Mutating a minibinder against a YkvP/CgeB glycosyl transferase-like domain

The target is the spore protein YkvP/CgeB glycosyl transferase-like domain-containing protein from Pseudomonadaceae.

Target sequence: MKVLALSGAGREPDLSCVHERLGQLVDLDLRILGKNEQRDLRRYLRGLDLGRYDRVLLDLHFKNIRRQTAFLRQIPGLLIYEEDACQNYLAASRWRGRFSRCYRGLPNARIVVTGASVAERLRGEGFNVHFLAKGYDPRTIYCEGRARDIELGFVGRTASAAYGERKELLERLAAQEPLQLLRTAPGQPYREMLNRIRYFVSADVGLGEYMAKNFEAMACGCVLLAWRQGSEEAAIGLQDGVHLLLYSDLDELRGHLAEMRGDPVRAEAIAEQGRRFVEAHMSHMHLAEHLFDVLQQAWPEAGKVSAWQALRARFNFF

Starting binder sequence: MTEEEVDRAFERLLRAYYRTADRYERRFIRVSDEDFEELEREHEREMRRLKRRFERLERERAAL

Every structure and binding outcome here is a computed prediction, and nothing has been measured.

Binder E44, in the second helix, forms a salt bridge with target R101. Is E44D likely to harm binding?

Prediction: No, it is likely beneficial. The shorter aspartate keeps the same bridge, so the contacts alone don't explain the gain. This design becomes the baseline.

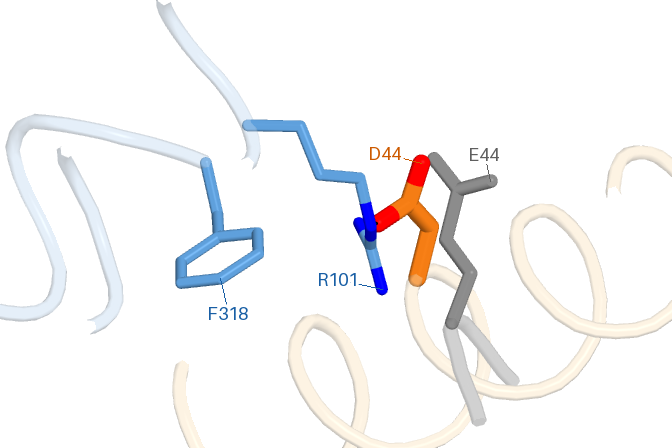
E44D beside target R101 and F318, with the old side chain in gray, the new one in orange and target residues in blue. These views use one predicted model apiece and draw its polar contacts as dashes; the text goes by what most predictions agree on, which may be fewer bonds.

In the binder's first helix, L14 rests against target A307, A310 and L311, and E25 against A70. In its second, D33 pairs with target R67, and F54 nestles among W308, L311, R312 and F315. Is L14F/E25L/D33E/F54W positive, negative or null for predicted affinity?

Prediction: Strongly negative, most likely, and the binder can no longer be placed reliably. Bulkier side chains at 14 and 54 may crowd the hydrophobic interface, but no single mutation can be blamed.

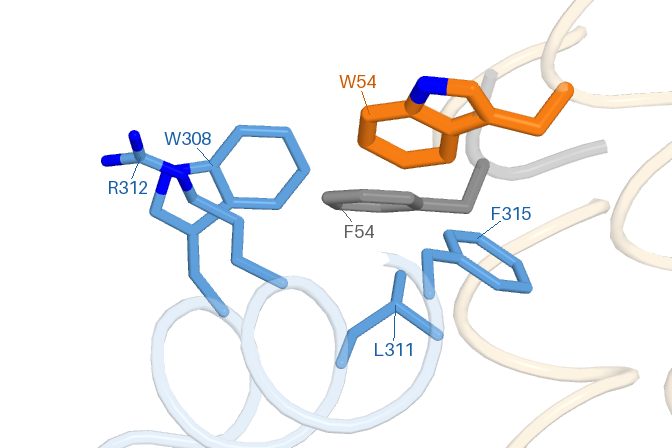
F54W with target W308, L311, R312 and F315.

Binder E25 touches target A70. Is the modelled binding of E25M stronger or weaker?

Prediction: Weaker, and the binding arrangement is uncertain. Methionine has a similar reach but no charge, so this arginine-rich area may prefer a carboxylate.

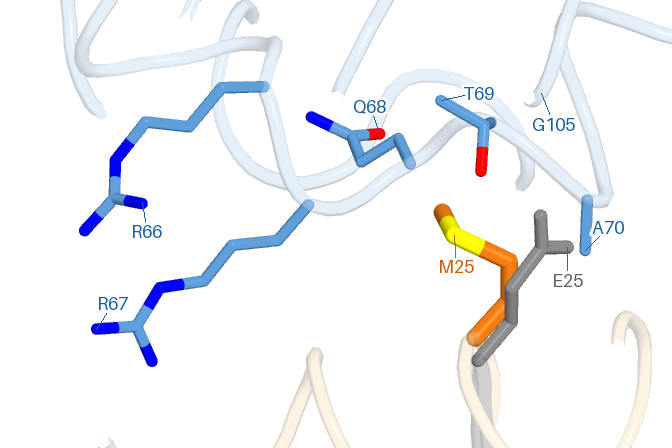
E25M, overlaid on the earlier design's pose, with target R66, R67, Q68, T69 and A70.

Binder E37, in the second helix, makes a salt bridge with target R98. Is E37Y expected to outperform the baseline at binding?

Prediction: No, they perform alike. Tyrosine lies against R98 and hydrogen bonds to it, which may make up for the lost charge pair. The baseline keeps E37.

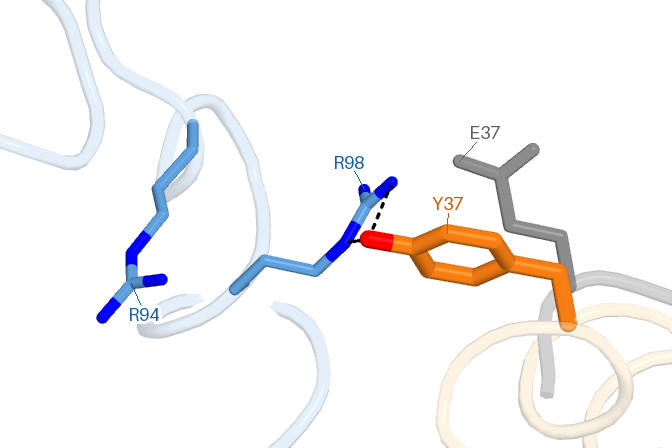
E37Y with target R94 and R98.

Binder F10, in the first helix, contacts target A307, W308 and L311. Is predicted binding diminished by F10V?

Prediction: No, it is greatly enhanced. Valine still meets A307 and W308, while binder Y17 now reaches L311. Binder V6 and D7 pick up contacts with W308, although E58 loses its hydrogen bond there and E11 leaves A307. The smaller side chain may let the helix settle differently. This is the new baseline.

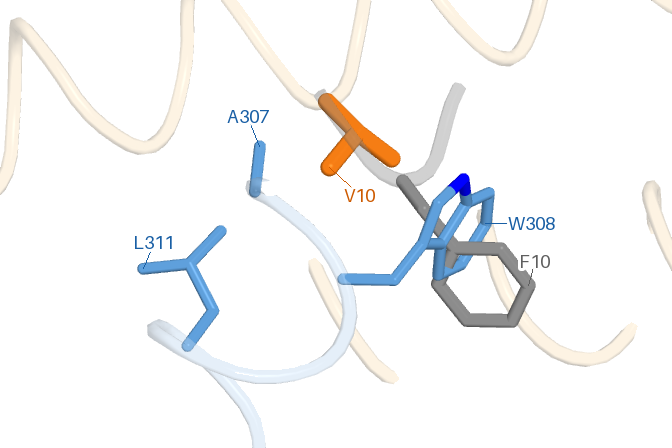
F10V with target A307, W308 and L311.

Along the binder's first helix, V10 touches target A307 and W308, and Y17 lies against L311, R314 and F315. Binder A21 grazes target A70, and F28 contacts R67, partly through a backbone hydrogen bond. Is V10F/Y17E/A21S/F28E likely to hurt binding?

Prediction: No, it likely helps. E17 forms salt bridges with target R73 and R314, and S21 hydrogen bonds to both. E28 keeps the R67 contacts, and the restored F10 regains L311. The polar network is a plausible source of the gain, though its contribution isn't isolated, and phenylalanine may not be the best choice at 10. All four mutations enter the baseline.

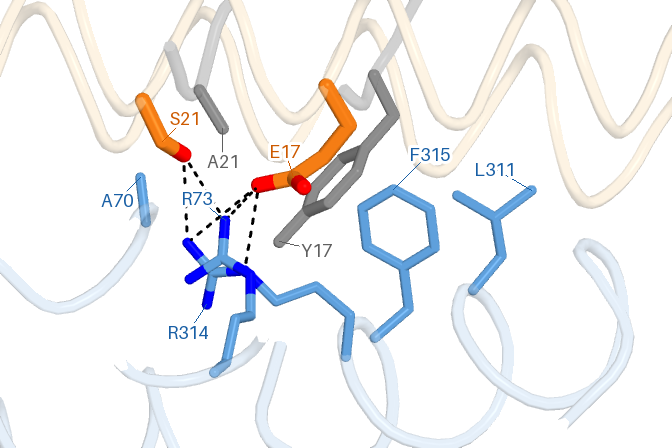
Y17E and A21S with target R73, R314, A70, L311 and F315.

Binder D44 pairs with target R101. Would you rate D44Y positive, negative or null for computed affinity?

Prediction: Negative, most likely. Tyrosine touches target F318 and gives up the R101 bridge, while binder F36 and E40 lose their contacts with R98. The aromatic contact seems a poor trade for an acid.

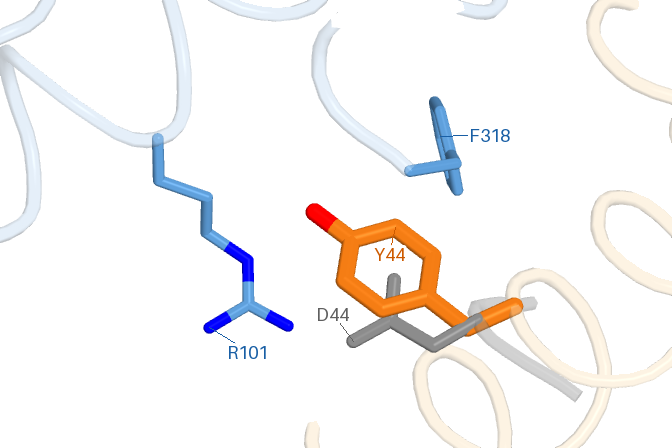
D44Y with target R101 and F318.

Binder L14 sits against target A307, A310 and L311. In the binder's second helix, E40 bridges target R98 and R101, M47 touches R314, F315 and F318, and E58 hydrogen bonds to W308. Should we expect stronger or weaker binding from L14F/E40R/M47I/E58R?

Prediction: Much weaker, with no dependable model of the complex. E40R would put a positive charge beside arginines, making it a suspect, but the other mutations could also contribute.

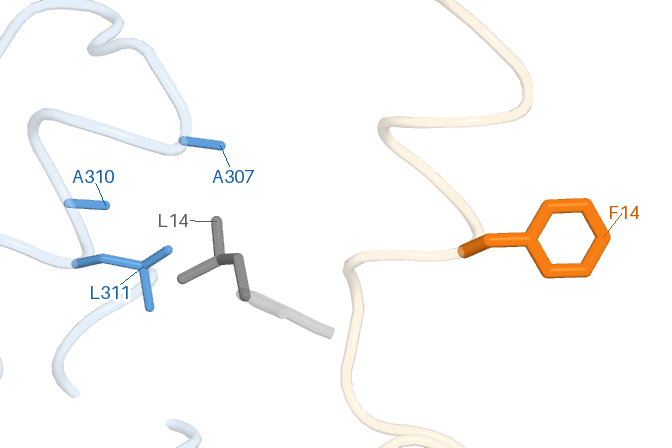
L14F, overlaid on the earlier design's pose, with target A307, A310 and L311.

Binder E17 forms salt bridges with target R73 and R314. Does E17K beat the baseline in predicted binding?

Prediction: No, it falls far short. Lysine loses the bridges and brings its positive charge close to R314. Binder S21 also loses its hydrogen bond to R314, and Y18 leaves A70 and Q74. This single mutation suggests that charge matters greatly at 17.

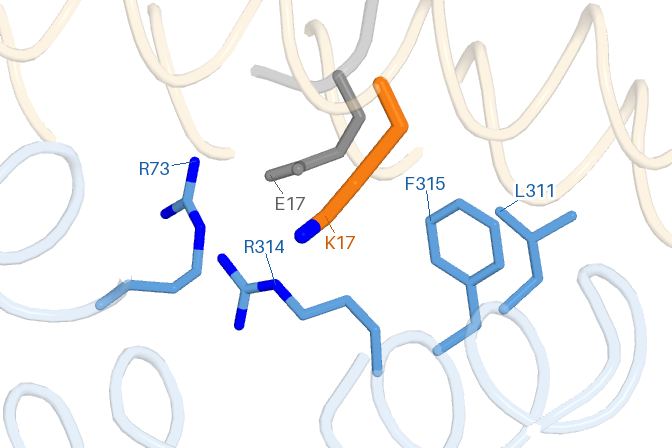
E17K with target R73, R314, L311 and F315.

Binder R41, in the second helix, has no lasting contact with the target. Does R41D diminish modelled binding?

Prediction: No, it is about the same. Some contacts shift elsewhere, notably around binder E25, but aspartate finds no partner either. Added negative charge seems to do little away from the target. R41 stays.

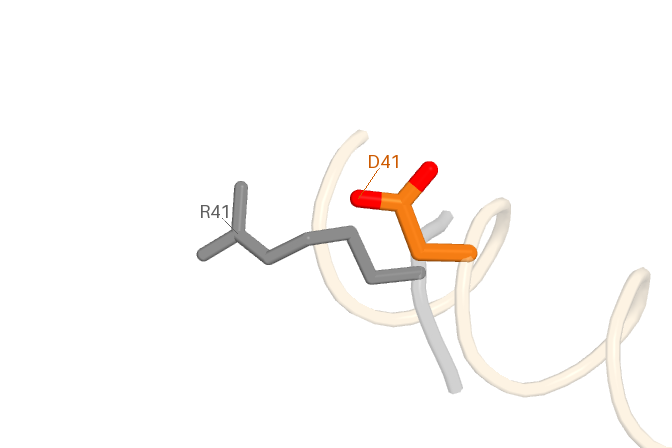
R41D, with no target residue near enough to draw.

Binder L13 touches target L311, E17 bridges R73 and R314, and D44 pairs with R101. Binder Y18 hydrogen bonds to target R42 and rests against A70 and Q74. Is L13N/E17H/Y18E/D44Y likely to damage binding?

Prediction: Yes, it is likely very harmful, and the binder's position becomes unclear. D44Y was already unfavorable alone, and replacing an acid at 17 and a hydrophobic residue at 13 may add to the cost.

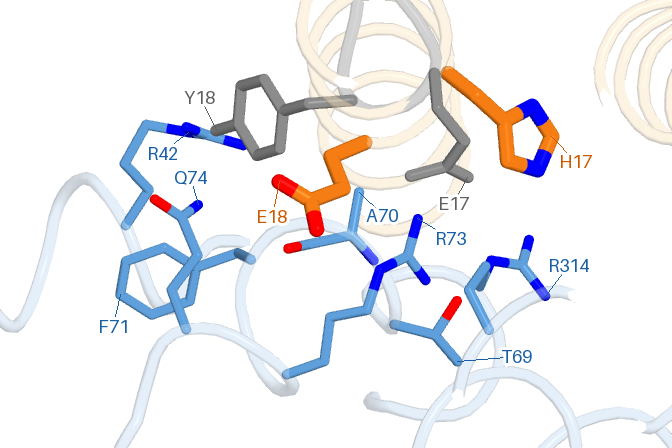
Y18E and E17H, overlaid on the earlier design's pose, with target R42, A70, R73, Q74 and R314.

Binder V31, in the loop between the helices, only brushes target R67. Is V31A positive, negative or null for expected affinity?

Prediction: Null, most likely. Alanine makes no consistent contact, and binder D33 loses its bridge to target R94. The valine side chain appears to contribute little, but the baseline retains it.

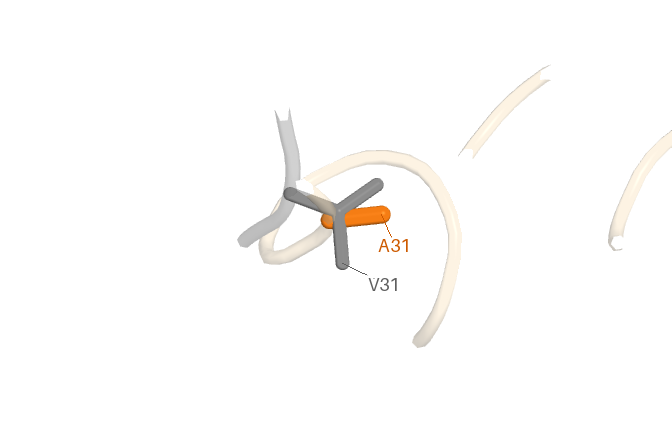
V31A, with no target residue close enough to show.

Binder L57, in the second helix, makes no regular contact with the target. Is L57I predicted to bind more strongly or more weakly?

Prediction: Neither; about equal. Isoleucine also stays off the interface, which probably explains the tolerance, although the binder loses S21's hydrogen bond to target R73 and D33's bridge to R94. L57 stays.

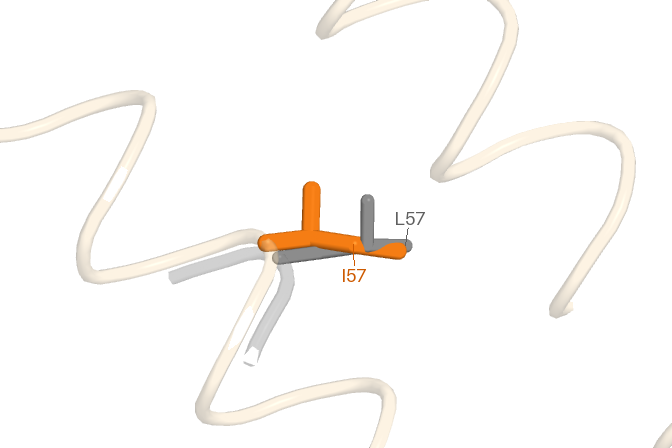
L57I, with no target residue within drawing range.

In the binder's second helix, F36 lies against target R66, R67 and R98, E37 pairs with R98, and E40 with R98 and R101. Binder F54 contacts target W308, L311, R312 and F315. Is F36L/E37K/E40L/F54Y expected to bind better than the baseline?

Prediction: No, it underperforms badly, and no trustworthy binding arrangement emerges. Removing both acids near R98 and adding a lysine plausibly spoils the charge match, though the effects can't be separated.

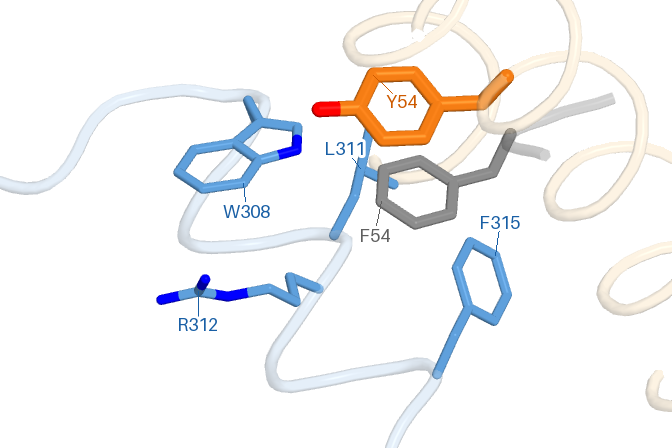
F54Y, overlaid on the earlier design's pose, with target W308, L311, R312 and F315.

Binder E11 touches target A307, L13 touches L311, and D33 bridges R67 and R94. Binder F54 sits among target W308, L311, R312 and F315. Is computed binding reduced in E11Y/L13V/D33S/F54Y?

Prediction: Yes, sharply. V13 and Y54 keep their partners, but Y11 only skims A307 and S33 makes no stable contact. Binder E37 also loses its bridge to R98. Lost charge pairs may be responsible, as may a new hydroxyl in the hydrophobic patch at 54.

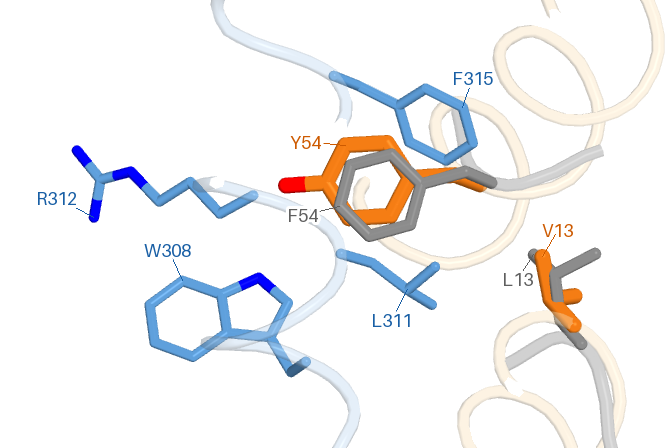
F54Y and L13V with target W308, L311, R312 and F315.

Binder D33 forms salt bridges with target R67 and R94. Is D33E likely to be harmful to binding?

Prediction: No, it is likely neutral. Glutamate keeps R67 and trades R94 for R66 and R98. With so many arginines nearby, either acid seems able to find partners. D33 stays.

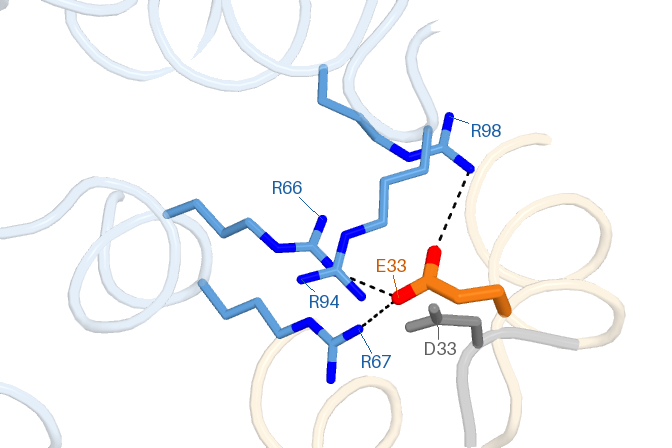
D33E with target R66, R67, R94 and R98.

The best design overall is Y17E/A21S/F28E/E44D relative to the start, with F10 back in place. It is predicted to bind far better than the starting design, and its modelled interface is confident.

Final binder sequence: MTEEEVDRAFERLLRAEYRTSDRYERREIRVSDEDFEELEREHDREMRRLKRRFERLERERAAL

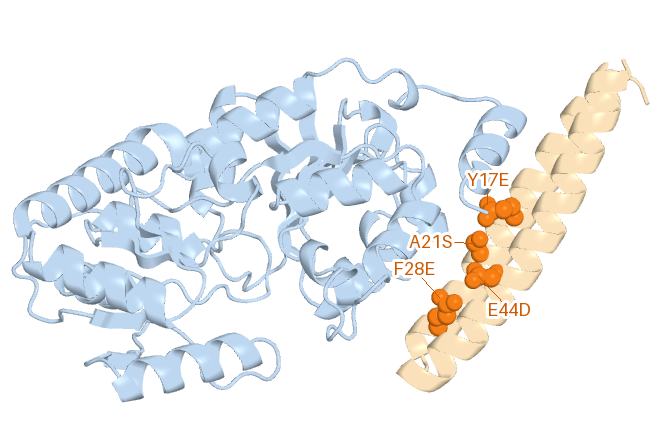
The whole final complex, with the target pale blue, the binder pale orange and the side chains that differ from the start as orange spheres.

The predictions favor a binder that combines hydrophobic packing with well-placed acids. Binder F10, L13, L14, M47, L50 and F54, with K51 alongside, cover the target's C-terminal stretch from A307 to F318. Hydrophobic side chains suit this patch, but bigger is not necessarily better. Valine at 10 was strongly favored in the background where it was tried, and every design that enlarged 14 or 54 fared poorly, though always alongside other mutations.

For the target's arginines, the predictions favor glutamate at binder 17, with serine at 21, facing R73 and R314. They also favor aspartate at 44 against R101 and glutamate over methionine at 25. Binder F36 and E40 complete the contacts around target R98. Position 33 accepts either acid, 37 accepts glutamate or tyrosine, and 31, 41 and 57 tolerate the changes tried. The main things to avoid are positive charge facing the arginines, especially at 17, and giving up the acids at 25 or 44.